Designing a minibinder against the ADP-ribose pyrophosphatase YjhB

The target was YjhB, a NUDIX family ADP-ribose pyrophosphatase from Kushneria.

Target sequence: MRTIRRSIATAFINERHELLVIQPQAQGRFTLPRVAHEDERDPLDIVAGLSRTILGTTIDTREAMWIGRFSDLDDDQPELLEVAEVYVVPVTEASVDVRASGLPPAWAAINARPPADTLNSLVEIQILPALASVLGHGAPRPEDEPQPPAGE

Starting binder sequence: MKEKEKKFKKALEYFLYYVEEHLKKMKEIWEFLKDGGEDYEEIFLDFLYNFFFYYFNLFLYLLQ

Predicted starting complex, target first:
Amino acid sequence: MRTIRRSIATAFINERHELLVIQPQAQGRFTLPRVAHEDERDPLDIVAGLSRTILGTTIDTREAMWIGRFSDLDDDQPELLEVAEVYVVPVTEASVDVRASGLPPAWAAINARPPADTLNSLVEIQILPALASVLGHGAPRPEDEPQPPAGE
Amino acid sequence: MKEKEKKFKKALEYFLYYVEEHLKKMKEIWEFLKDGGEDYEEIFLDFLYNFFFYYFNLFLYLLQ
């Protein structure tokens, strides 16, 4: 039976333009923190709740920026279409506890291709390019670091 | 090959990889949605908008 699941997801971005991803299942792919949203709750209240659960602290949700609604078939349930509205929330890495939820965390570069099979398909294929466009629009970075000019 | 040209070529390879993956997903999502009726067309239009808007802007930046 085909099902659509709507959710609110947070893209916590640190000062190095890295995306916080979590691993909800052992040996599973990393994904964004998200909560089902099939009701009338204010999305910013959901973002605030995700901040408390994932980061161990309350964040000023007026800084959250909606970047779009993204959909993809679920990695594990082929009859399930995930539809996520993504809010970008800037964070200072030193001021948060990314282990607060007990789920393994990682910081993923948004302008580099992730290692194969490490990220949830919705995040890797649709959300990361959108984040790269929005956040790195002025200066996308290739895989190699820029080198200082040396006699150009 | 100059360092600028090498960086542009790698950025272009990054862009093209995601374009190809996005197009594969577009077919899969369309096949899922077409049997679900017309109330799902908005989701597919969001998918198309996100693809063209974000990838087009990123590609334009890479050409500068």
């Amino acid at each position: 039976m085909r099902t659509i699941r709507r959710s609110i997801a947070t893209a916590f971005i640190n000062e190095r333009h890295e995306l916080l991803v979590i691993q909800p299942q052992a040996q599973g792919r990393f994904t964004l923190p998200r909560v089902a949203h099939e009701d009338e709750r204010d999305p910013l209240d959901i973002v605030a709740g995700l901040s408390r659960t994932i980061l161990g602290t309350t964040i000023d949700t007026r800084e959250a920026m909606w970047i779009g609604r993204f959909s993809d078939l679920d990695d594990d349930q082929p009859e399930l279409l995930e539809v996520a509205e993504v809010y970008v929330v800037p964070v200072t890495e030193a001021s948060v506890d990314v282990r607060a939820s007990g789920l393994p965390p990682a910081w993923a570069a948004i302008n580099a291709r992730p290692p194969a099979d490490t990220l949830n398909s919705l995040v890797e294929i649709q959300i990361l390019p959108a984040l790269a466009s929005v956040l790195g629009h002025g200066a996308p970075r290739p895989e190699d670091e820029p080198q200082p000019p040396a006699g150009e | 090959m100059k360092e600028k040209e090498k960086k542009f070529k790698k950025a272009l390879e990054y862009f093209l990889y995601y374009v190809e993956e996005h197009l594969k997903k577009m077919k899969e999502i369309w096949e899922f949605l077409k049997d679900g009726g017309e109330d799902y067309e908005e989701i597919f239009l969001d998918f198309l908008y996100n693809f063209f808007f974000y990838y087009f802007n990123l590609f334009l930046y890479l050409l500068q």

All structures and binding effects described here came from computation rather than experiment.

The first mutant changed the binder's Tyr17 to Arg, Glu31 to Gln, Phe32 to Tyr and Asp46 to Glu. Tyr17 had rested on target Arg113 and hydrogen-bonded to Glu124, Glu31 had grazed target Arg2, and Asp46 had formed a salt bridge with target Arg69. Phe32 had sat among the target's Arg2, Leu73, Glu79 and Leu81. The mutant ranked lower, so the starting sequence remained the working design. No binding arrangement could be predicted reliably, and no single replacement could be blamed.

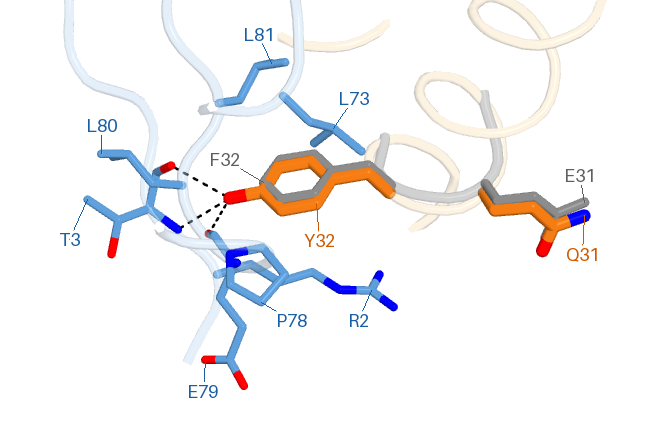
Binder Phe32 to Tyr and Glu31 to Gln, with old side chains in gray, new ones in orange, and target residues including Arg2, Leu73 and Leu81 in blue. These views use one predicted model apiece and draw its polar contacts as dashes; only those that persist from model to model count as bonds in the text.

Binder Glu21, which lay against target Ile125 from the first helix, was changed to Lys. The ranking stayed about level, and Glu was retained. Lysine touched the same isoleucine, suggesting that this contact used the carbon stem both side chains share and depended little on charge.

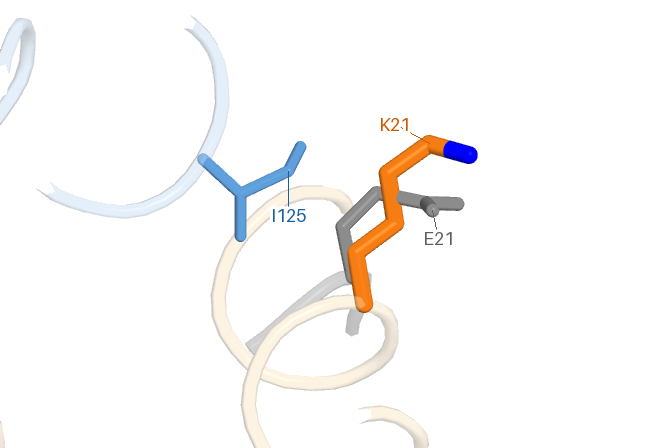
Binder Glu21 to Lys beside target Ile125.

One turn along the helix came Lys25 to Arg. The lysine had made a salt bridge with target Asp72 and a hydrogen bond with target Ser121. This mutant ranked about the same and was set aside. Arginine preserved the salt bridge and exchanged the hydrogen bond for contact with target Ile125, apparently an even trade.

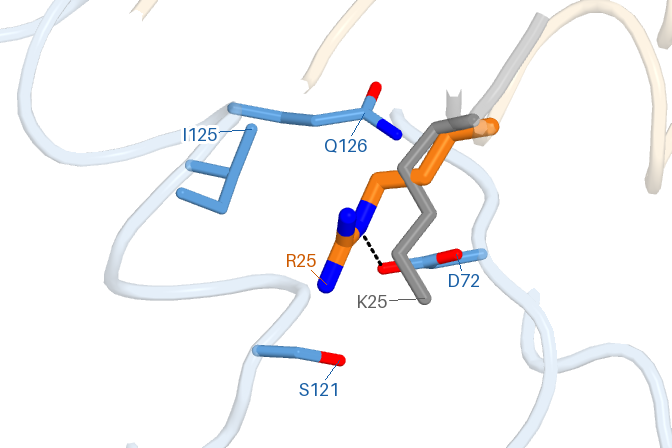
Binder Lys25 to Arg with target Asp72, Ser121 and Ile125.

Near the end of the binder's second helix, Tyr61 to Trp replaced a ring that had leaned on target Gly138 and Ala139. The ranking hardly moved, and Tyr stayed. Tryptophan reached the target's Gly136, Ala139 and Pro142 and hydrogen-bonded to the Gly136 backbone, but these contacts brought no evident advantage.

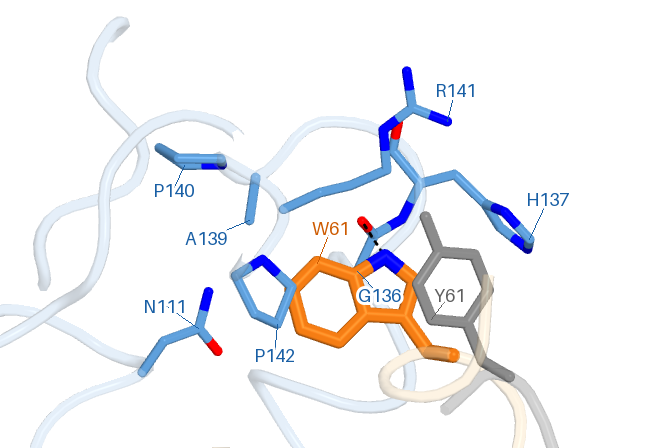
Binder Tyr61 to Trp near target Gly136, Ala139 and Pro142.

The next mutant combined Lys7 to Met, Tyr18 to Ser, Ile29 to Lys and Phe32 to Asn, all in the binder's first helix. Lys7 had touched target Pro146, Tyr18 had covered target Ile125 and Pro129, and Ile29 had brushed target Ser71, Asp72 and Leu81, beside the patch that held Phe32. It ranked lower and was dropped. The complex was too uncertain to give contacts, although replacing two aromatic rings with small polar groups plausibly removed useful nonpolar surface.

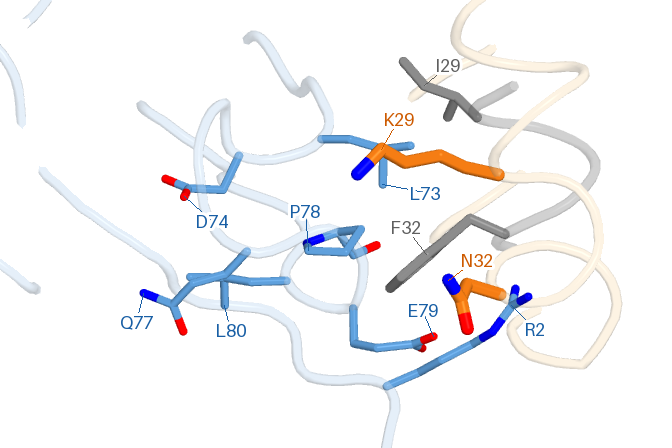
Binder Phe32 to Asn and Ile29 to Lys, overlaid on the earlier design's pose, near target Arg2, Leu73 and Glu79.

Another mutant carried Lys10 to Glu, Lys25 to Arg, Gly36 to Met and Tyr54 to Ile. The binder's Lys10 and Lys25 had paired with target Asp144 and Asp72, respectively, while Gly36 had no lasting partner. Tyr54 had hydrogen-bonded to the backbone of target Ile67 and touched the target's Phe70, Ala130, Ser133 and Val134. The combination ranked higher and became the working design.

Met36 now reached target Arg2 and Ile4, and Ile54 settled on target Pro129 and Ala130. Arg25 kept its salt bridge, while Glu10 made no stable contact. Elsewhere, binder His22 gained contact with target Ile125 and a hydrogen bond to Gln126, and binder Tyr55 lost its bond to the target backbone. New nonpolar packing at positions 36 and 54 was a plausible cause, since Arg25 alone had changed little, but neither replacement was tested separately.

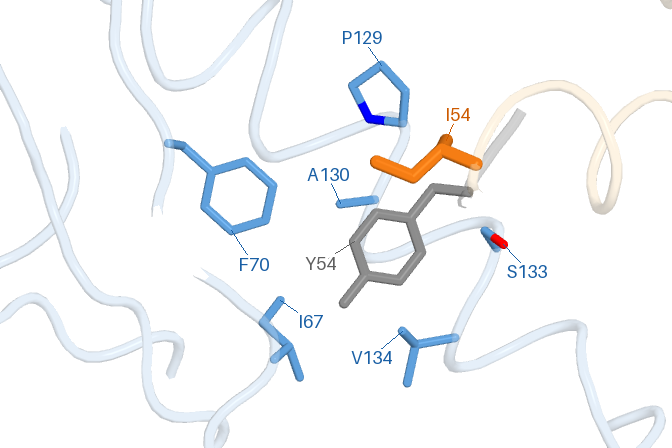
Binder Tyr54 to Ile among target Phe70, Pro129, Ala130 and Ser133.

Asp46 to Gln removed the charge from a binder residue that had paired with target Arg69. The result was roughly a tie with the working design, which kept Asp. Glutamine still lay against the arginine without a salt bridge, binder Glu42 stopped packing there, and binder Tyr61 picked up target His137. The salt bridge at position 46 therefore seemed dispensable.

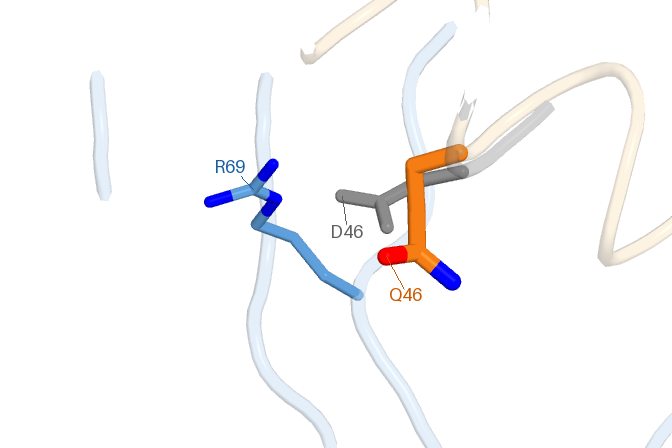
Binder Asp46 to Gln beside target Arg69.

Glu31 to Asp shortened a binder side chain that had only skimmed target Arg2. It ranked about equally and was not adopted. Asp31 hydrogen-bonded to that arginine through its own backbone, an interaction that needs no particular side chain.

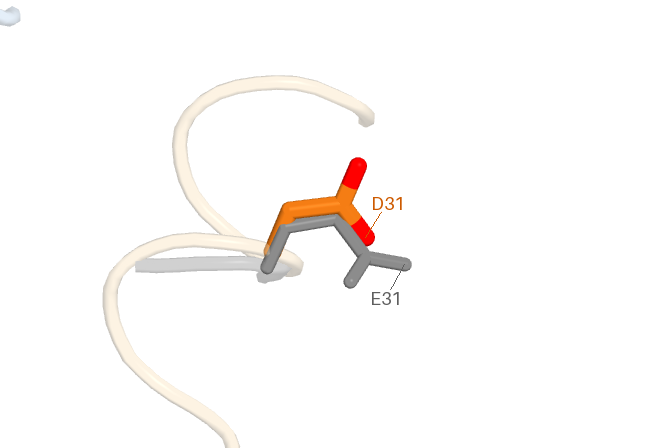
Binder Glu31 to Asp, with no target residue near enough to draw.

Tyr17 to Gln, His22 to Ile, Ile29 to Asn and Ile54 to Glu were then made together in the binder. Tyr17 had contacted target Arg113, and His22 target Ile125 and Gln126. Ile29 had lightly met target Ser71, Asp72 and Leu81, and Ile54 had covered target Pro129 and Ala130. This mutant ranked lower than the working design. Gln17 stayed on target Arg113, and new hydrogen bonds formed to the target's Arg113, Ser71 and Ser133. However, Ile22 lost target Gln126, Glu54 gave up the nonpolar packing, and binder Tyr14 left target Arg113. A charge facing a nonpolar patch may have cost more than the new bonds repaid.

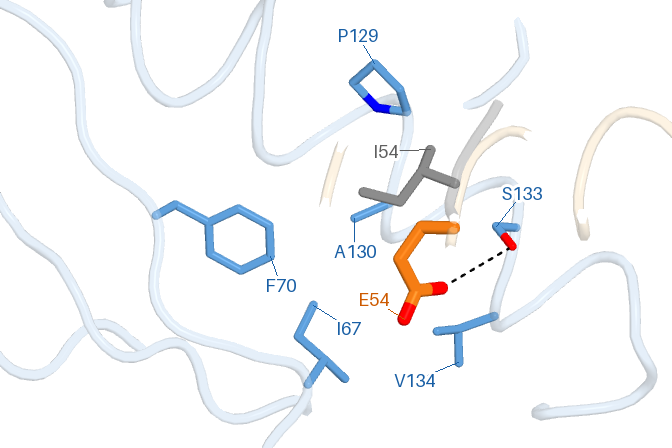
Binder Ile54 to Glu near target Pro129, Ala130 and Ser133.

Binder Phe32 to Asp was tried alone. The phenylalanine had nestled among the target's Arg2, Leu73, Glu79, Leu80 and Leu81, with its backbone hydrogen-bonded to Arg2. The mutant ranked lower, and Phe remained. Aspartate formed a salt bridge with target Arg2 but lost the rest of the patch, and the binder shifted, rearranging contacts as far away as its Tyr14. The ring probably served as an anchor on the leucines, a job that an ion pair could not take over.

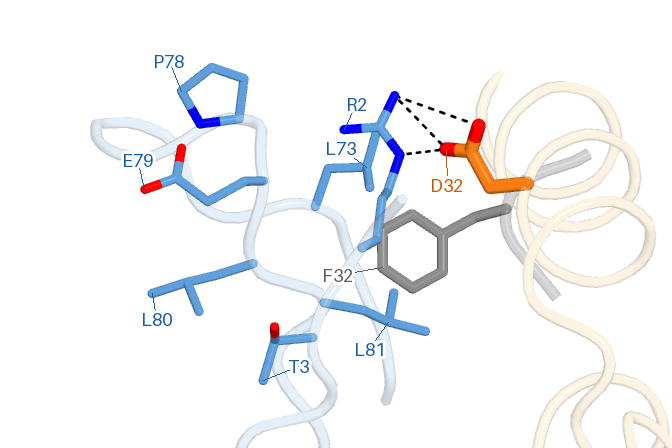
Binder Phe32 to Asp with target Arg2, Leu73, Glu79, Leu80 and Leu81.

In the binder's second helix, Leu58 to Gln altered a residue that had touched target Ala132 and Ser133. The ranking was essentially unchanged, so Leu was kept. Glutamine contacted target Gly138 instead, which suggested that the leucine's packing was not essential.

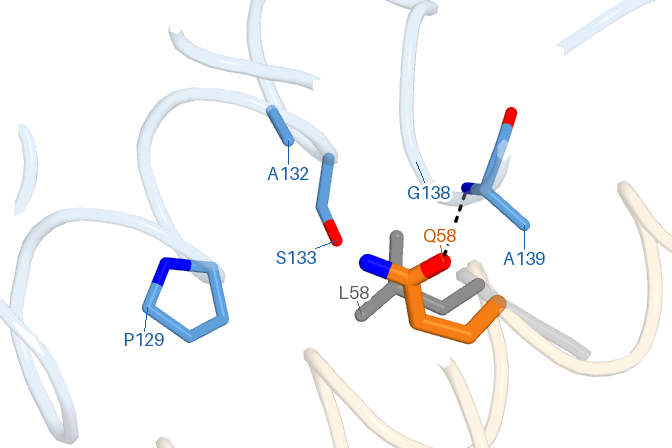
Binder Leu58 to Gln near target Ala132, Ser133 and Gly138.

The following mutant changed binder Tyr18 to Glu, Phe32 to His and Tyr55 to His. Tyr18 had lain across target Arg113, Ile125 and Pro129, Tyr55 had shared that proline, and Phe32 had occupied the target's leucine patch. It ranked far lower and was discarded. No dependable placement of the binder emerged. Making three aromatic contacts more polar at once probably undermined both patches, although the share of each replacement was unknown.

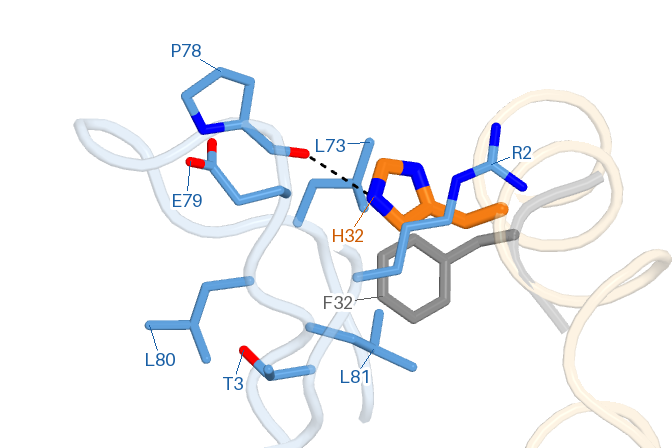
Binder Phe32 to His among target Arg2, Leu73 and Leu81.

Next came binder Tyr17 to Ile, Asp46 to Glu and Tyr49 to Glu. Tyr17 had rested on target Arg113, Asp46 had paired with target Arg69, and Tyr49 had no consistent target contact. The set ranked lower and was not carried forward. Glu46 kept the salt bridge and Glu49 still had no partner, but Ile17 scarcely reached target Arg113. Binder Tyr14 also lost target Ala112, and binder Tyr18 lost target Arg113 and Ile125. Loosening of this tyrosine cluster was one likely explanation.

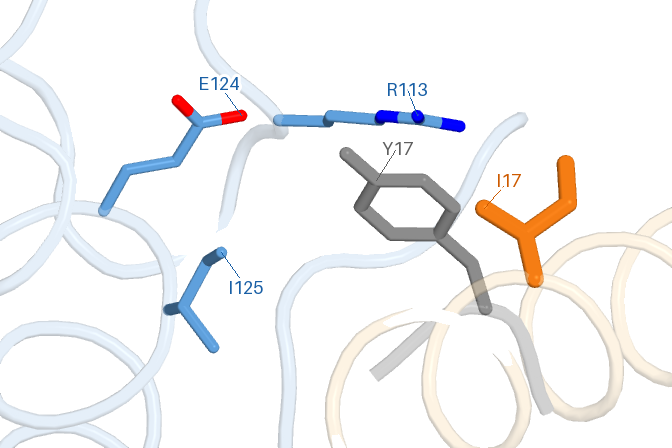
Binder Tyr17 to Ile with target Arg113, Glu124 and Ile125.

Phe51 to Met changed a residue in the binder's second helix that had made no sustained contact with the target. The mutant ranked far higher and took over as the working design. Methionine made no such contact either, but other residues adjusted. Binder Tyr17 gained target Ile125, Tyr18 hydrogen-bonded to the backbone of target Glu124, and Phe32 reached target Ile4. Meanwhile Tyr18 left target Arg113, and His22 left target Gln126. The flexible methionine may have let the helices settle differently, though the contacts did not clearly explain so large a gain.

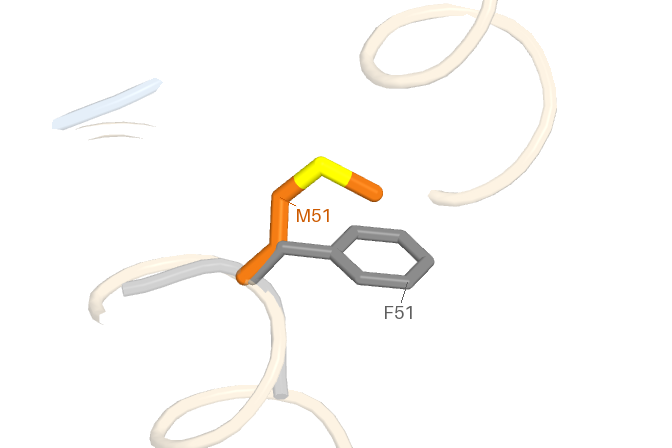
Binder Phe51 to Met, with no target residue close enough to show.

Binder Glu21, still lying against target Ile125, was then changed to His. This ranked lower, leaving Glu in place. Histidine kept the contact, but binder Tyr17 and Arg25 both lost theirs with that isoleucine, and binder Tyr61 lost target His137. Because Lys had been tolerated in the starting design, the rigid ring may have crowded its neighbors where a flexible chain fitted.

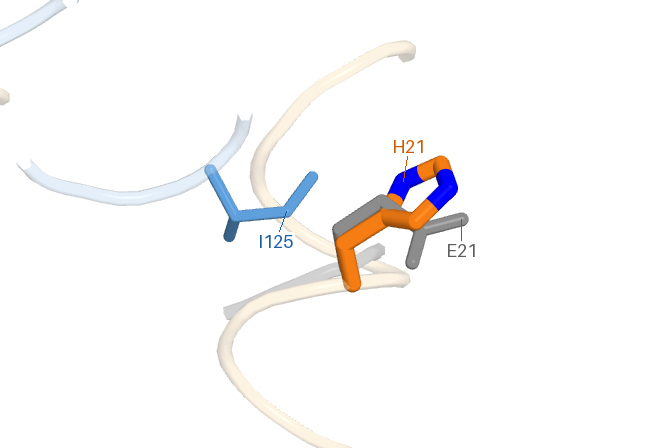
Binder Glu21 to His beside target Ile125.

A further mutant joined binder Tyr14 to His, Leu33 to Ile, Phe47 to Tyr and Ile54 to Leu. Tyr14 had touched target Arg113 and His137, Leu33 target Leu81, Phe47 target Gln126, and Ile54 target Pro129 and Ala130. It ranked lower, and the working design stood. Tyr47 added a hydrogen bond to target Gln126, and gains elsewhere included a salt bridge from binder Lys7 to target Glu145. Yet His14 and Ile33 made only glancing contacts, Leu54 lost target Ala130, and binder Tyr17 and Tyr18 lost their bonds to target Glu124. Several modest changes in shape seemed to add up to a poorer fit.

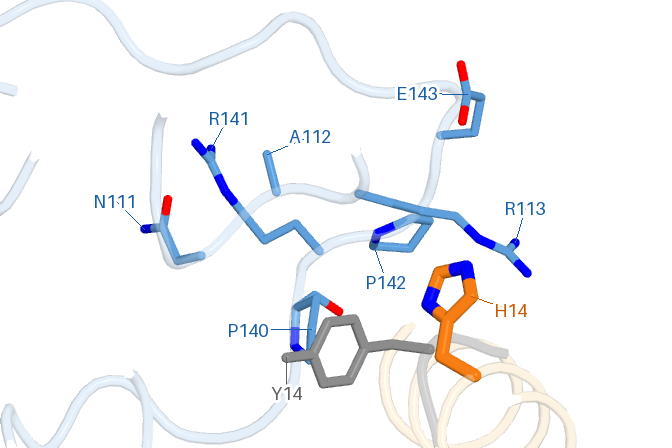
Binder Tyr14 to His near target Ala112, Arg113 and Pro140.

Binder Ala11 to Lys, Glu28 to Leu and Leu62 to Ile were made together. Of the old residues, only Glu28 had a steady partner, target Leu73. The mutant ranked higher and became the working design. Leu28 lay on the same leucine, while Lys11 and Ile62 had no persistent target contacts. A nonpolar side chain probably suited that spot better than a carboxylate, but the other replacements could have contributed through the binder's own structure.

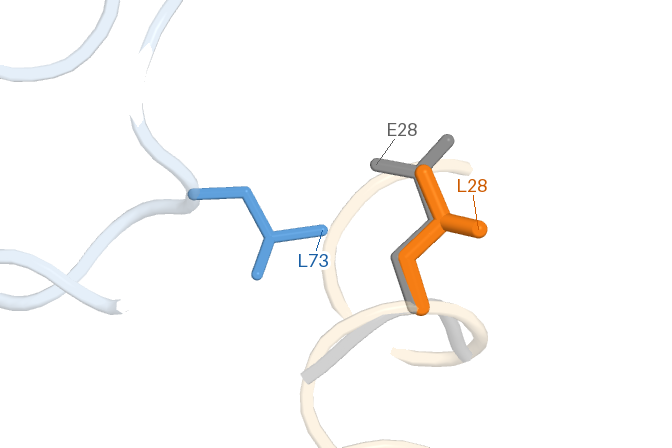
Binder Glu28 to Leu beside target Leu73.

That mutant was the best design overall. It ranked far higher than the start, and its interface was predicted with confidence. It carried Lys10 to Glu, Ala11 to Lys, Lys25 to Arg, Glu28 to Leu, Gly36 to Met, Phe51 to Met, Tyr54 to Ile and Leu62 to Ile.

Final binder sequence: MKEKEKKFKEKLEYFLYYVEEHLKRMKLIWEFLKDMGEDYEEIFLDFLYNMFFIYFNLFLYILQ

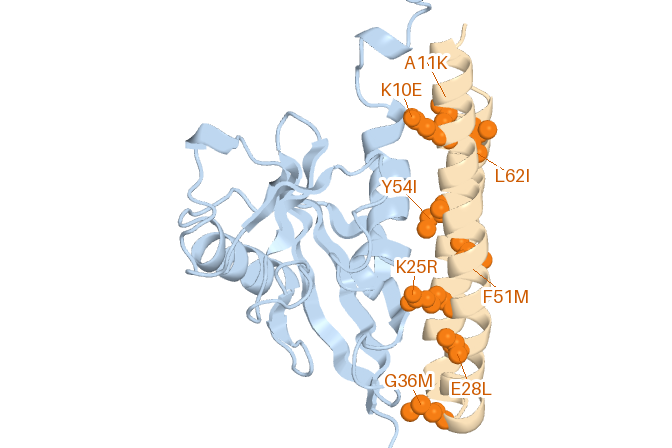
The whole final complex, with the target in pale blue, the binder in pale orange, and side chains that differ from the start as orange spheres.

Taken together, the predictions favored a binder that covered two largely nonpolar regions. On the target patch formed by Ile4, Leu73, Leu80, Leu81 and neighboring Arg2, they favored Phe at binder position 32, flanked by Leu28, Leu33 and Met36. Around the target's Arg113, Glu124, Ile125 and Pro129, they favored tyrosines at binder positions 14, 17 and 18, which offered both broad rings and hydrogen bonds. A flexible chain suited position 21, and Ile54 covered target Pro129 and Ala130. Away from direct contact, Met at binder position 51 gave the clearest gain attributable to one replacement.

The best design also kept a positive residue at position 25 opposite target Asp72 and acids at 42 and 46 opposite target Arg69, although the charge at 46 appeared optional. Binder positions 31, 58 and 61 tolerated the single replacements tried. The predictions disfavored Asp at 32 and His at 21 individually, as well as every combination that replaced Phe32 or one of those three tyrosines. In general, they argued against giving up close nonpolar packing for an extra hydrogen bond or salt bridge.